Side-chain replacements in a minibinder against an Endozoicomonas Hpt domain-containing protein

The target is an Hpt domain-containing protein from Endozoicomonas.

Target sequence: MLNLENLNQVVDGDETLLEELLSTFFQSTREDILNLKTAVNNHQNALIVSFAHRIKGGAAIVGADQLASLAGDLEYSGQQIESERYEPLFLKLHDSFKSIEAHYPNL

Starting binder sequence: MKKELREKVEKVLKKARKTYAQWYIAKAAGDPSSKDYDEPIEKYIKEVKEALELAENEENKDEEIIKELKIILEQLEQVGND

The predicted pose of the binder on its target:
């Protein structure tokens, strides 16, 4: 779920910025999740770190606190090469994103 | 924290957060041009640093607003280094 209080503070009533931010977030995060899935399946540690970092950044901006936390955990796991955590963390991250996406079907 | 300082710091935070969001949009589009921002990122970095210094020197510190200033400062400095 998105933290609407935080998101409203970022955009401060600018509806054009809000629409662009949400559209950018969903489009970019869909792409990053696809690439992250491949990296996780192939145990590509540096790519896991890179794509998890990108997802964490976008999630933090829109107030997707759970997604940002899961992305941060996966980023850290990639840095420490904790490979046993990759798939469980990715599945939770993907589920968190799908839950958010379900509330914004036109984006 | 004094009311006048809080108002100044909150204004700085609002502007900094908006410019970072605009950068995020531009970066995703592959065009992080300065023409998409109200003012240069370096100006916001300077303003956030000044606000943080003032907030940290207050007798009755607002630790939450200090934390928020540190977070946005780190984000803005990452843009400036790219």
């Amino acid at each position: 779920m998105l933290n609407l209080e935080n998101l409203n503070q970022v955009v401060d009533g600018d509806e054009t910025l809000l629409e662009e931010l949400l559209s950018t977030f969903f489009q970019s995060t869909r792409e990053d999740i696809l690439n992250l899935k491949t990296a996780v399946n192939n145990h590509q540690n540096a790519l896991i770190v890179s794509f998890a970092h990108r997802i964490k950044g976008g999630a933090a901006i829109v107030g997707a606190d759970q997604l940002a936390s899961l992305a941060g955990d996966l980023e850290y796991s990639g840095q420490q090469i904790e490979s046993e955590r990759y798939e469980p963390l990715f599945l939770k991250l993907h589920d968190s994103f799908k839950s958010i996406e379900a509330h914004y079907p036109n984006l | 924290m004094k009311k006048e300082l809080r108002e100044k710091v909150e204004k700085v935070l609002k502007k900094a957060r908006k410019t970072y969001a605009q950068w995020y949009i531009a970066k995703a589009a592959g065009d992080p041009s300065s023409k998409d921002y109200d003012e240069p990122i370096e100006k916001y970095i300077k303003e956030v640093k000044e606000a943080l210094e003032l907030a940290e020197n207050e007798e009755n510190k607002d630790e939450e607003i200090i934390k928020e200033l540190k977070i946005i400062l780190e984000q803005l400095e990452q843009v400036g280094n790219d």

All structures and binding changes here are a computer model's predictions for each variant, not measurements.

What does K18F do to the starting binder, the first reference? Lys18, on binder helix 1, forms a salt bridge with target Asp14 and rests against target Leu17.

Result: The variant scores far below the reference. The model cannot place it reliably on the target, so its contacts are unknown. Losing the positive charge opposite Asp14 is a likely cause, and the ring may also fit poorly.

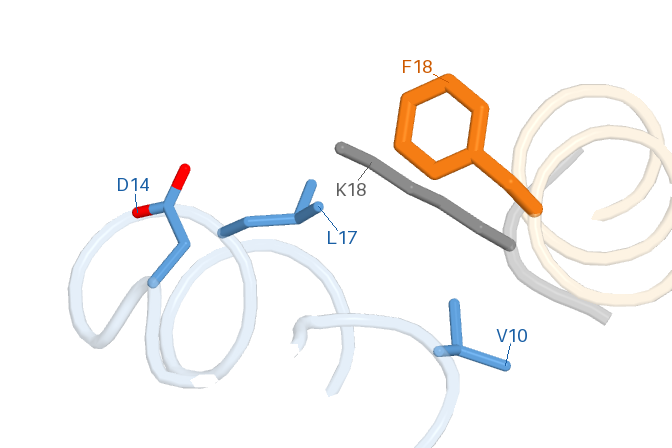
K18F beside target Val10, Asp14 and Leu17, with the old side chain in gray, the new one in orange and target residues in blue. Dashes in these pictures mark polar contacts in a single prediction; the text follows the consensus of the predictions, so the two can differ.

How does I25Y fare? Further along helix 1, the binder's Ile25 lies against target Glu20 and Leu21.

Result: This replacement is expected to hurt badly, and no dependable bound arrangement emerges. Tyrosine's long, rigid side chain may not fit so close to the target helix.

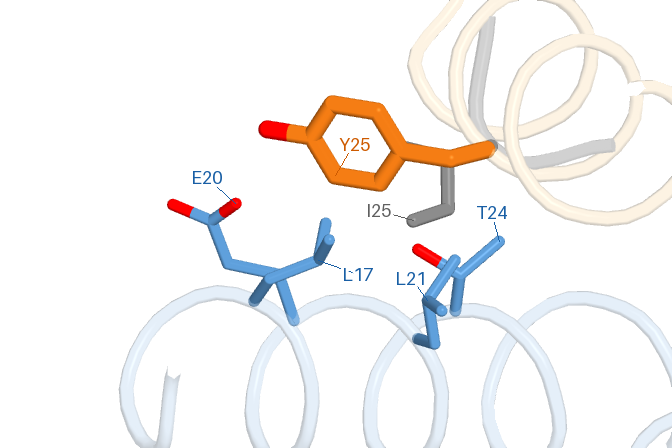
I25Y with target Leu17, Glu20, Leu21 and Thr24.

What about I25G, which removes the binder side chain that meets target Glu20 and Leu21?

Result: It also scores far below the reference, with its placement uncertain. Glycine offers no side chain to cover Leu21 and tends to loosen helices, and either effect could account for the drop.

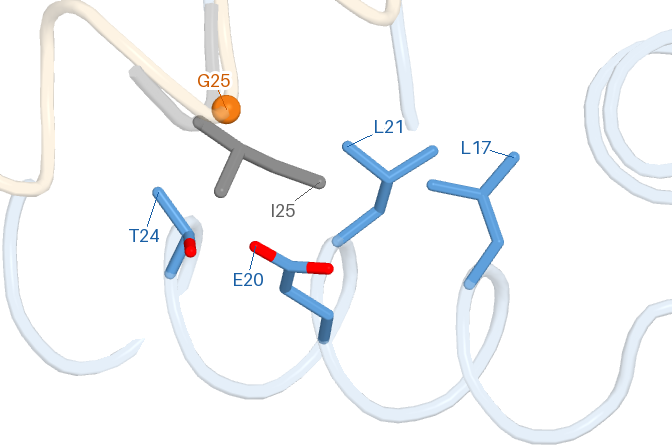
I25G near target Leu17, Glu20, Leu21 and Thr24.

What follows from K14T? Lys14, on binder helix 1, lies against target Asp12 and pairs with its charge.

Result: The variant scores about level with the reference and is not kept. Threonine still touches Asp12 but forms no salt bridge, which suggests that this charge pair contributes little.

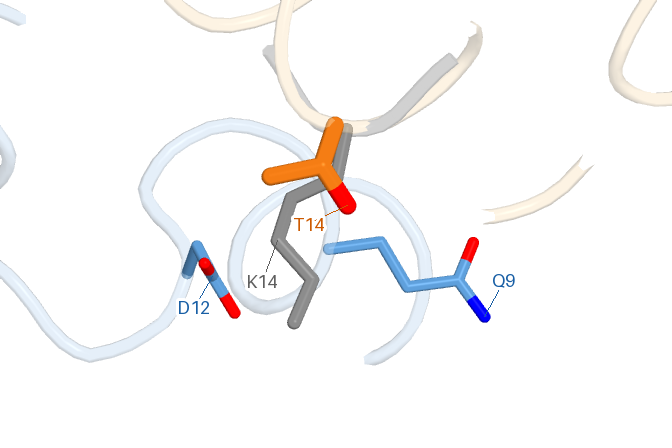
K14T with target Gln9 and Asp12.

How does I25H compare? It puts a small polar ring where the binder's Ile25 contacts target Glu20 and Leu21.

Result: Little change is expected, so isoleucine stays. Histidine keeps both contacts and hydrogen-bonds to target Thr24. Elsewhere, binder Arg17 trades target Val10 for Asn6, binder Lys18 trades target Leu17 for Val10, and binder Lys14 loses its packing against target Asp12. The position seems to tolerate a medium-sized residue, with gains and losses perhaps cancelling.

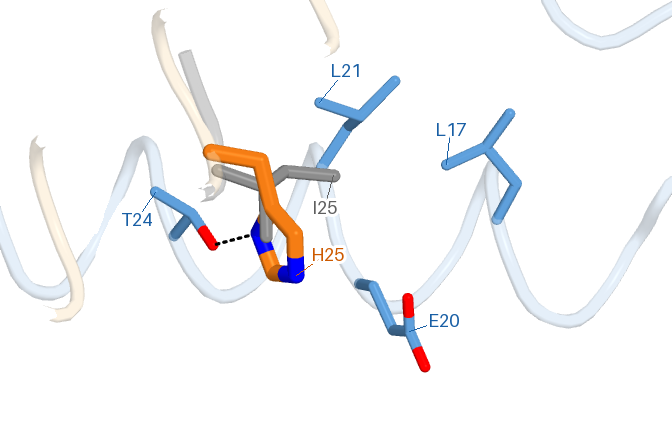
I25H among target Leu17, Glu20, Leu21 and Thr24.

What is the effect of Q22L? Gln22, on binder helix 1, only grazes target Leu17.

Result: The variant scores about the same as the reference and is set aside. Leucine likewise makes scant contact with Leu17, while binder Tyr24 loses its contact with target Leu21. Position 22 probably lies too near the rim for leucine to bury much surface.

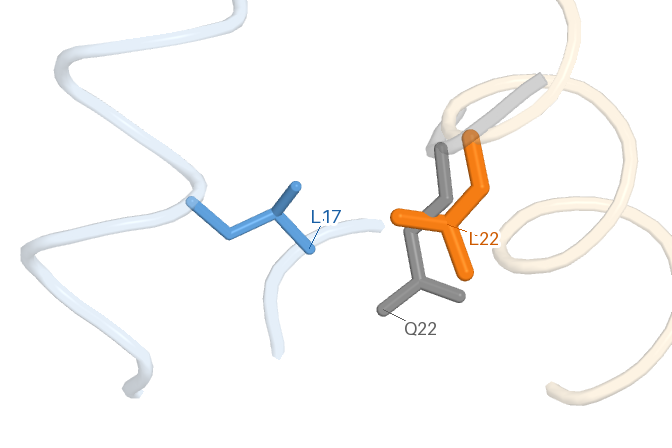
Q22L beside target Leu17.

What happens with I25W, which swaps the binder isoleucine lying on target Glu20 and Leu21 for tryptophan?

Result: It is expected to hurt greatly, and the model finds no convincing way to seat the binder. Like tyrosine, tryptophan is probably too large for a space that accepts isoleucine or histidine.

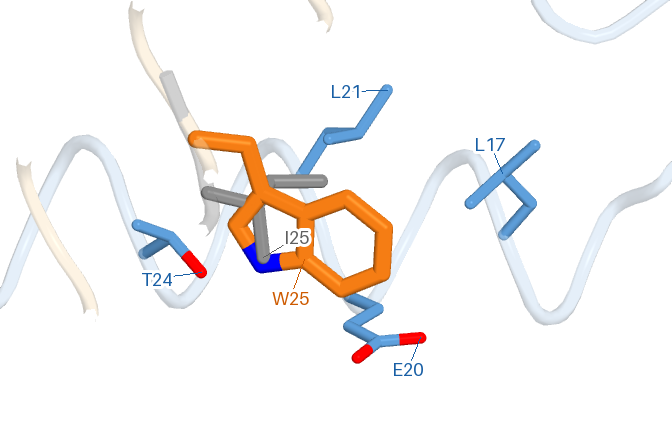
I25W with target Leu17, Glu20, Leu21 and Thr24.

What does A28R do? Ala28, on binder helix 1, makes only glancing contact with target Thr24 and Ser28.

Result: This variant scores above the reference and takes its place. Arginine lies against Thr24 and Ser28 and extends to target Arg54. That brings two positive charges close together, but the added packing appears to outweigh any repulsion.

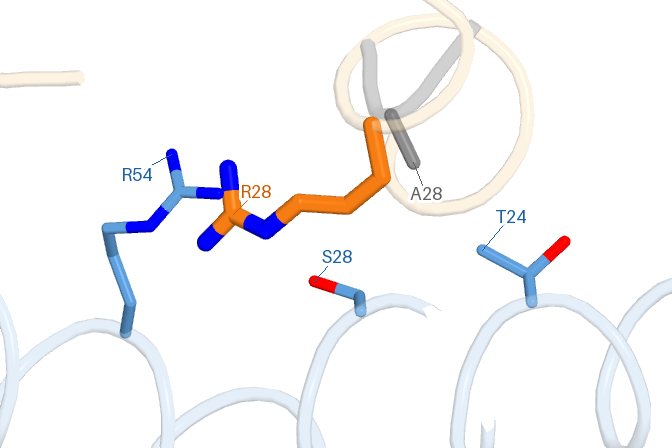
A28R with target Thr24, Ser28 and Arg54.

How does R17Q fare, with Arg28 now in the binder? Arg17, on helix 1, rests on target Val10.

Result: The replacement is expected to help and is carried forward. Glutamine keeps the Val10 contact and hydrogen-bonds to target Gln9, which also gains a hydrogen bond from binder Glu68. The shorter, neutral side chain may allow this small polar network to form.

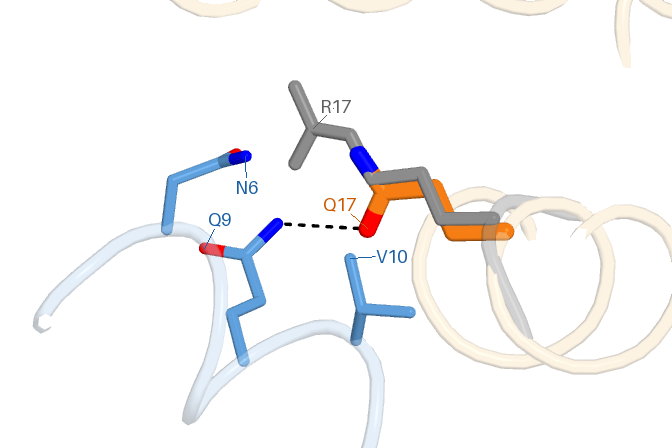
R17Q near target Asn6, Gln9 and Val10.

What comes of R28V? The binder's Arg28 spans target Thr24, Ser28 and Arg54.

Result: The variant scores far below the reference. Valine merely brushes Ser28, and binder Gln78 loses contact with target His53. Valine is probably too short to cover this patch, and its branching near the backbone is a poor match for a helix.

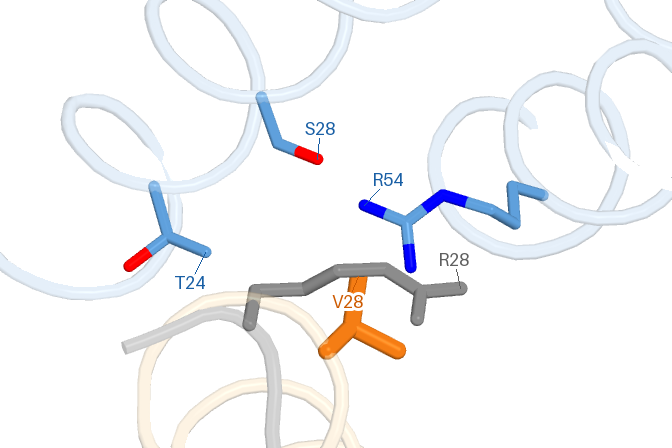
R28V beside target Thr24, Ser28 and Arg54.

And Y24V? Tyr24, on binder helix 1, sits among target Leu21, Thr24, Phe25, Gly58 and Ile61.

Result: This is expected to hurt severely. Valine touches only target Gly57 and Ile61, and the binder shifts. Its Ala21 moves from target Leu21 to Ile61, its Ile25 leaves target Glu20 and picks up Thr24 and Phe25, and its Gln17 loses the hydrogen bond to target Gln9. The ring likely fills a hollow between target helices and holds the binder in register.

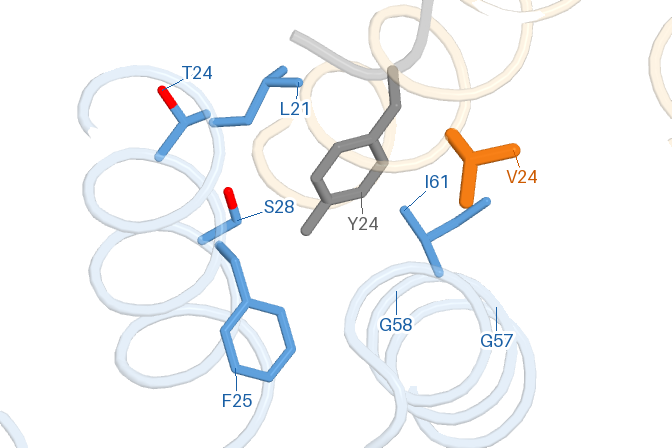
Y24V amid target Leu21, Thr24, Phe25, Ser28, Gly57, Gly58 and Ile61.

How does R28Q compare? It puts a neutral amide where binder Arg28 touches target Thr24, Ser28 and the similarly charged Arg54.

Result: It scores below the reference. Glutamine contacts Thr24 and Ser28 and hydrogen-bonds to Ser28 and Arg54, but no longer packs against Arg54. The new bonds apparently do not make up for arginine's larger contact surface.

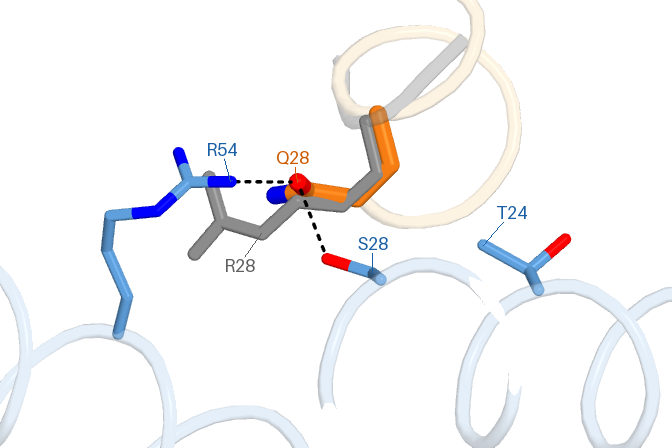
R28Q with target Thr24, Ser28 and Arg54.

What does Q22W do at the spot where the binder's Gln22 just skims target Leu17?

Result: Tryptophan is expected to hurt. It settles against target Leu17 and Glu20, and binder Lys18 gains packing against target Asp14. These added contacts do not explain the decline.

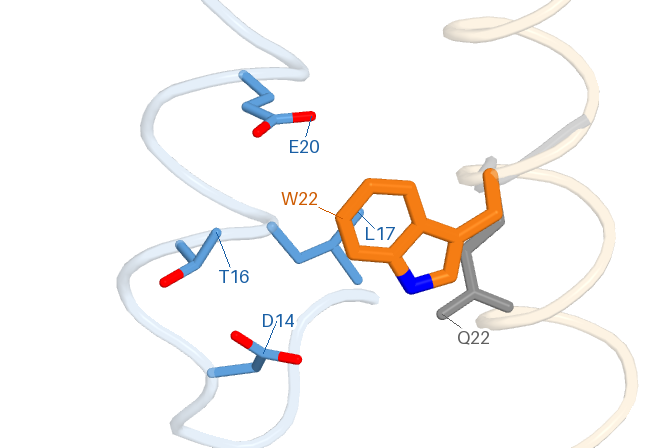
Q22W near target Asp14, Thr16, Leu17 and Glu20.

What about R28K? It offers a different positive side chain where binder Arg28 meets target Thr24, Ser28 and Arg54.

Result: The variant scores below the reference, so arginine stays. Lysine keeps the Thr24 and Ser28 contacts and sits near Arg54 without packing against it. It may pay the same charge penalty while lacking the flat guanidinium group that lets two arginines lie together.

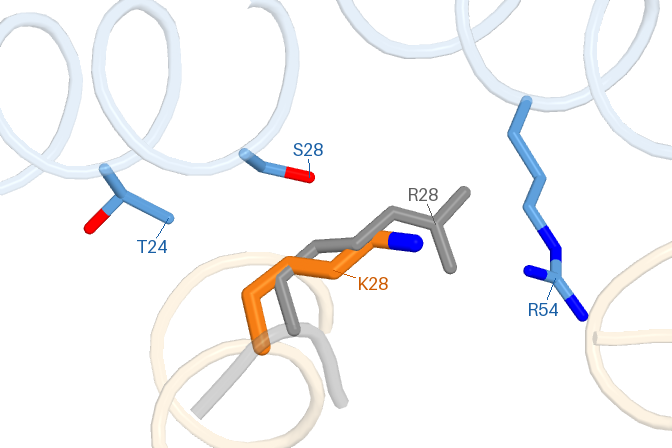
R28K beside target Thr24, Ser28 and Arg54.

What is the effect of Q78G? Gln78, on binder helix 3, leans against target His53.

Result: Scoring above the reference, this variant becomes the new one. The binder backbone at Gly78 now hydrogen-bonds to His53. Removing the side chain plausibly lets the histidine approach the main chain.

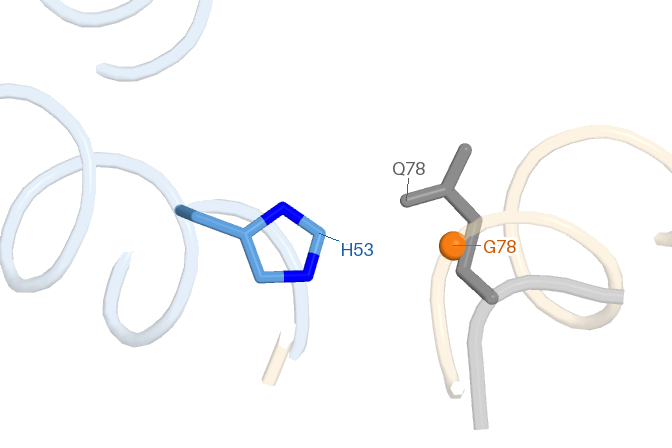
Q78G with target His53.

How does Q22K fare? It adds a positive charge where binder Gln22 has a marginal contact with target Leu17.

Result: It is expected to make little difference and is not adopted. Lysine hardly reaches Leu17 either, consistent with a position at the edge of the interface.

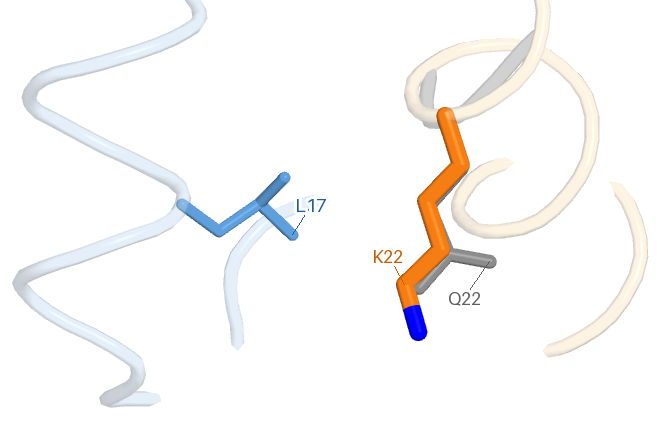
Q22K near target Leu17.

What follows from Q17E? In the current reference, the binder's Gln17 contacts target Val10.

Result: The variant scores on a par with the reference, and glutamine remains. Glutamate keeps the Val10 contact, so the size the two residues share may matter more here than their difference in charge.

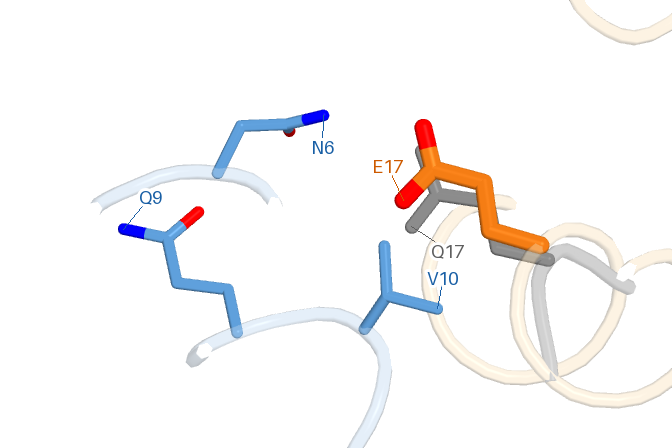
Q17E with target Asn6, Gln9 and Val10.

What happens with Q75L? Gln75, on binder helix 3, lies against target Ala60.

Result: Leucine is expected to help, and it joins the reference. It still touches Ala60. Binder Lys14, Tyr20 and Tyr24 gain contacts with target Gln9, Gly57 and Leu21 respectively, while Tyr24 loses target Ile61. A nonpolar side chain probably suits alanine's methyl group better, and the adjustments along helix 1 may contribute too.

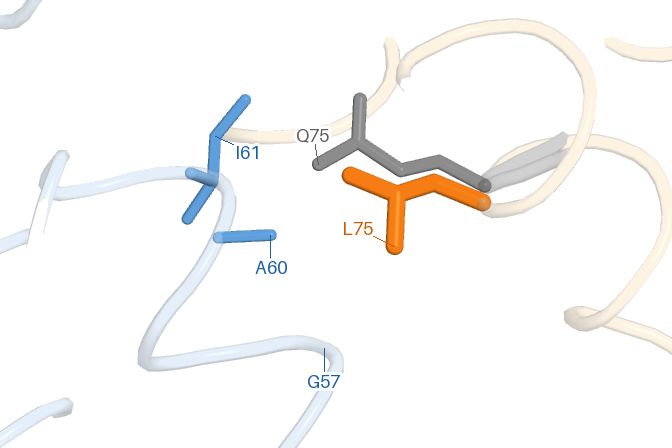
Q75L beside target Gly57, Ala60 and Ile61.

What does Y24F do? It removes the hydroxyl from binder Tyr24, which now touches target Leu21, Thr24, Phe25 and Gly58.

Result: The variant scores about even with the reference, so tyrosine is retained. Phenylalanine makes the same contacts. Set beside the valine variant, this suggests that the ring matters and the hydroxyl is dispensable.

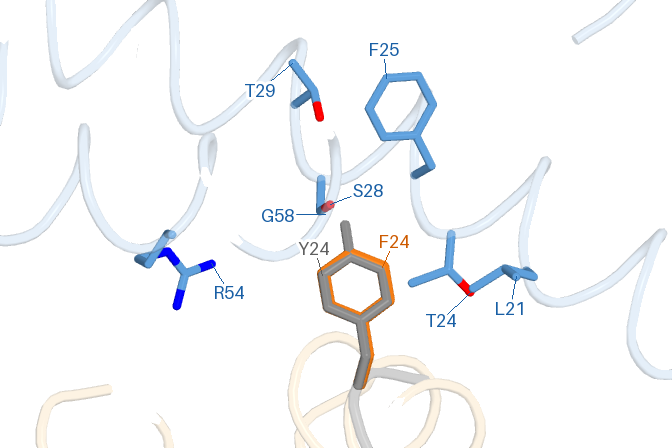
Y24F amid target Leu21, Thr24, Phe25, Ser28, Thr29, Arg54 and Gly58.

The best design overall carries R17Q+A28R+Q75L+Q78G and scores far above the starting binder, with a confidently predicted interface.

Final binder sequence: MKKELREKVEKVLKKAQKTYAQWYIAKRAGDPSSKDYDEPIEKYIKEVKEALELAENEENKDEEIIKELKIILELLEGVGND

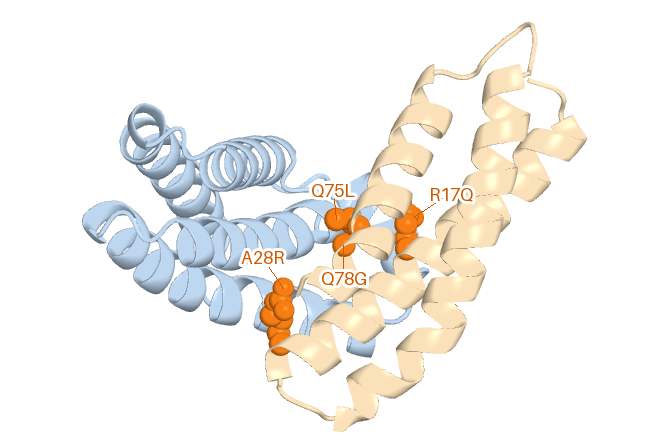
The whole final complex, with the target in pale blue, the binder in pale orange and the side chains that differ from the start as orange spheres.

What does this target want from a binder? On binder helix 1, the predictions favor an aromatic ring at position 24, tyrosine or phenylalanine, against target Leu21, Thr24, Phe25 and Gly58. Binder Tyr20 and Ala21 extend this largely nonpolar patch, though neither is varied. Position 25 does best with a medium-sized side chain, isoleucine or histidine. Flanking this core, the predictions prefer glutamine or glutamate at 17 beside target Val10, lysine at 18 near target Asp14 and Leu17, and arginine at 28 reaching to target Arg54.

On binder helix 3, they favor leucine at 75 against target Ala60 and glycine at 78, whose backbone bonds to target His53. In the final model, binder Glu68 also bonds to target Gln9, binder Glu74 pairs with target Lys56, and binder Asn81 and Asp82 lie against His53, but these positions are untested.

The predictions disfavor phenylalanine at binder position 18, valine at 24, glycine or a large aromatic at 25, shorter substitutes for arginine at 28, and tryptophan at 22. Threonine at 14 and leucine or lysine at 22 are tolerated, with no expected gain in binding.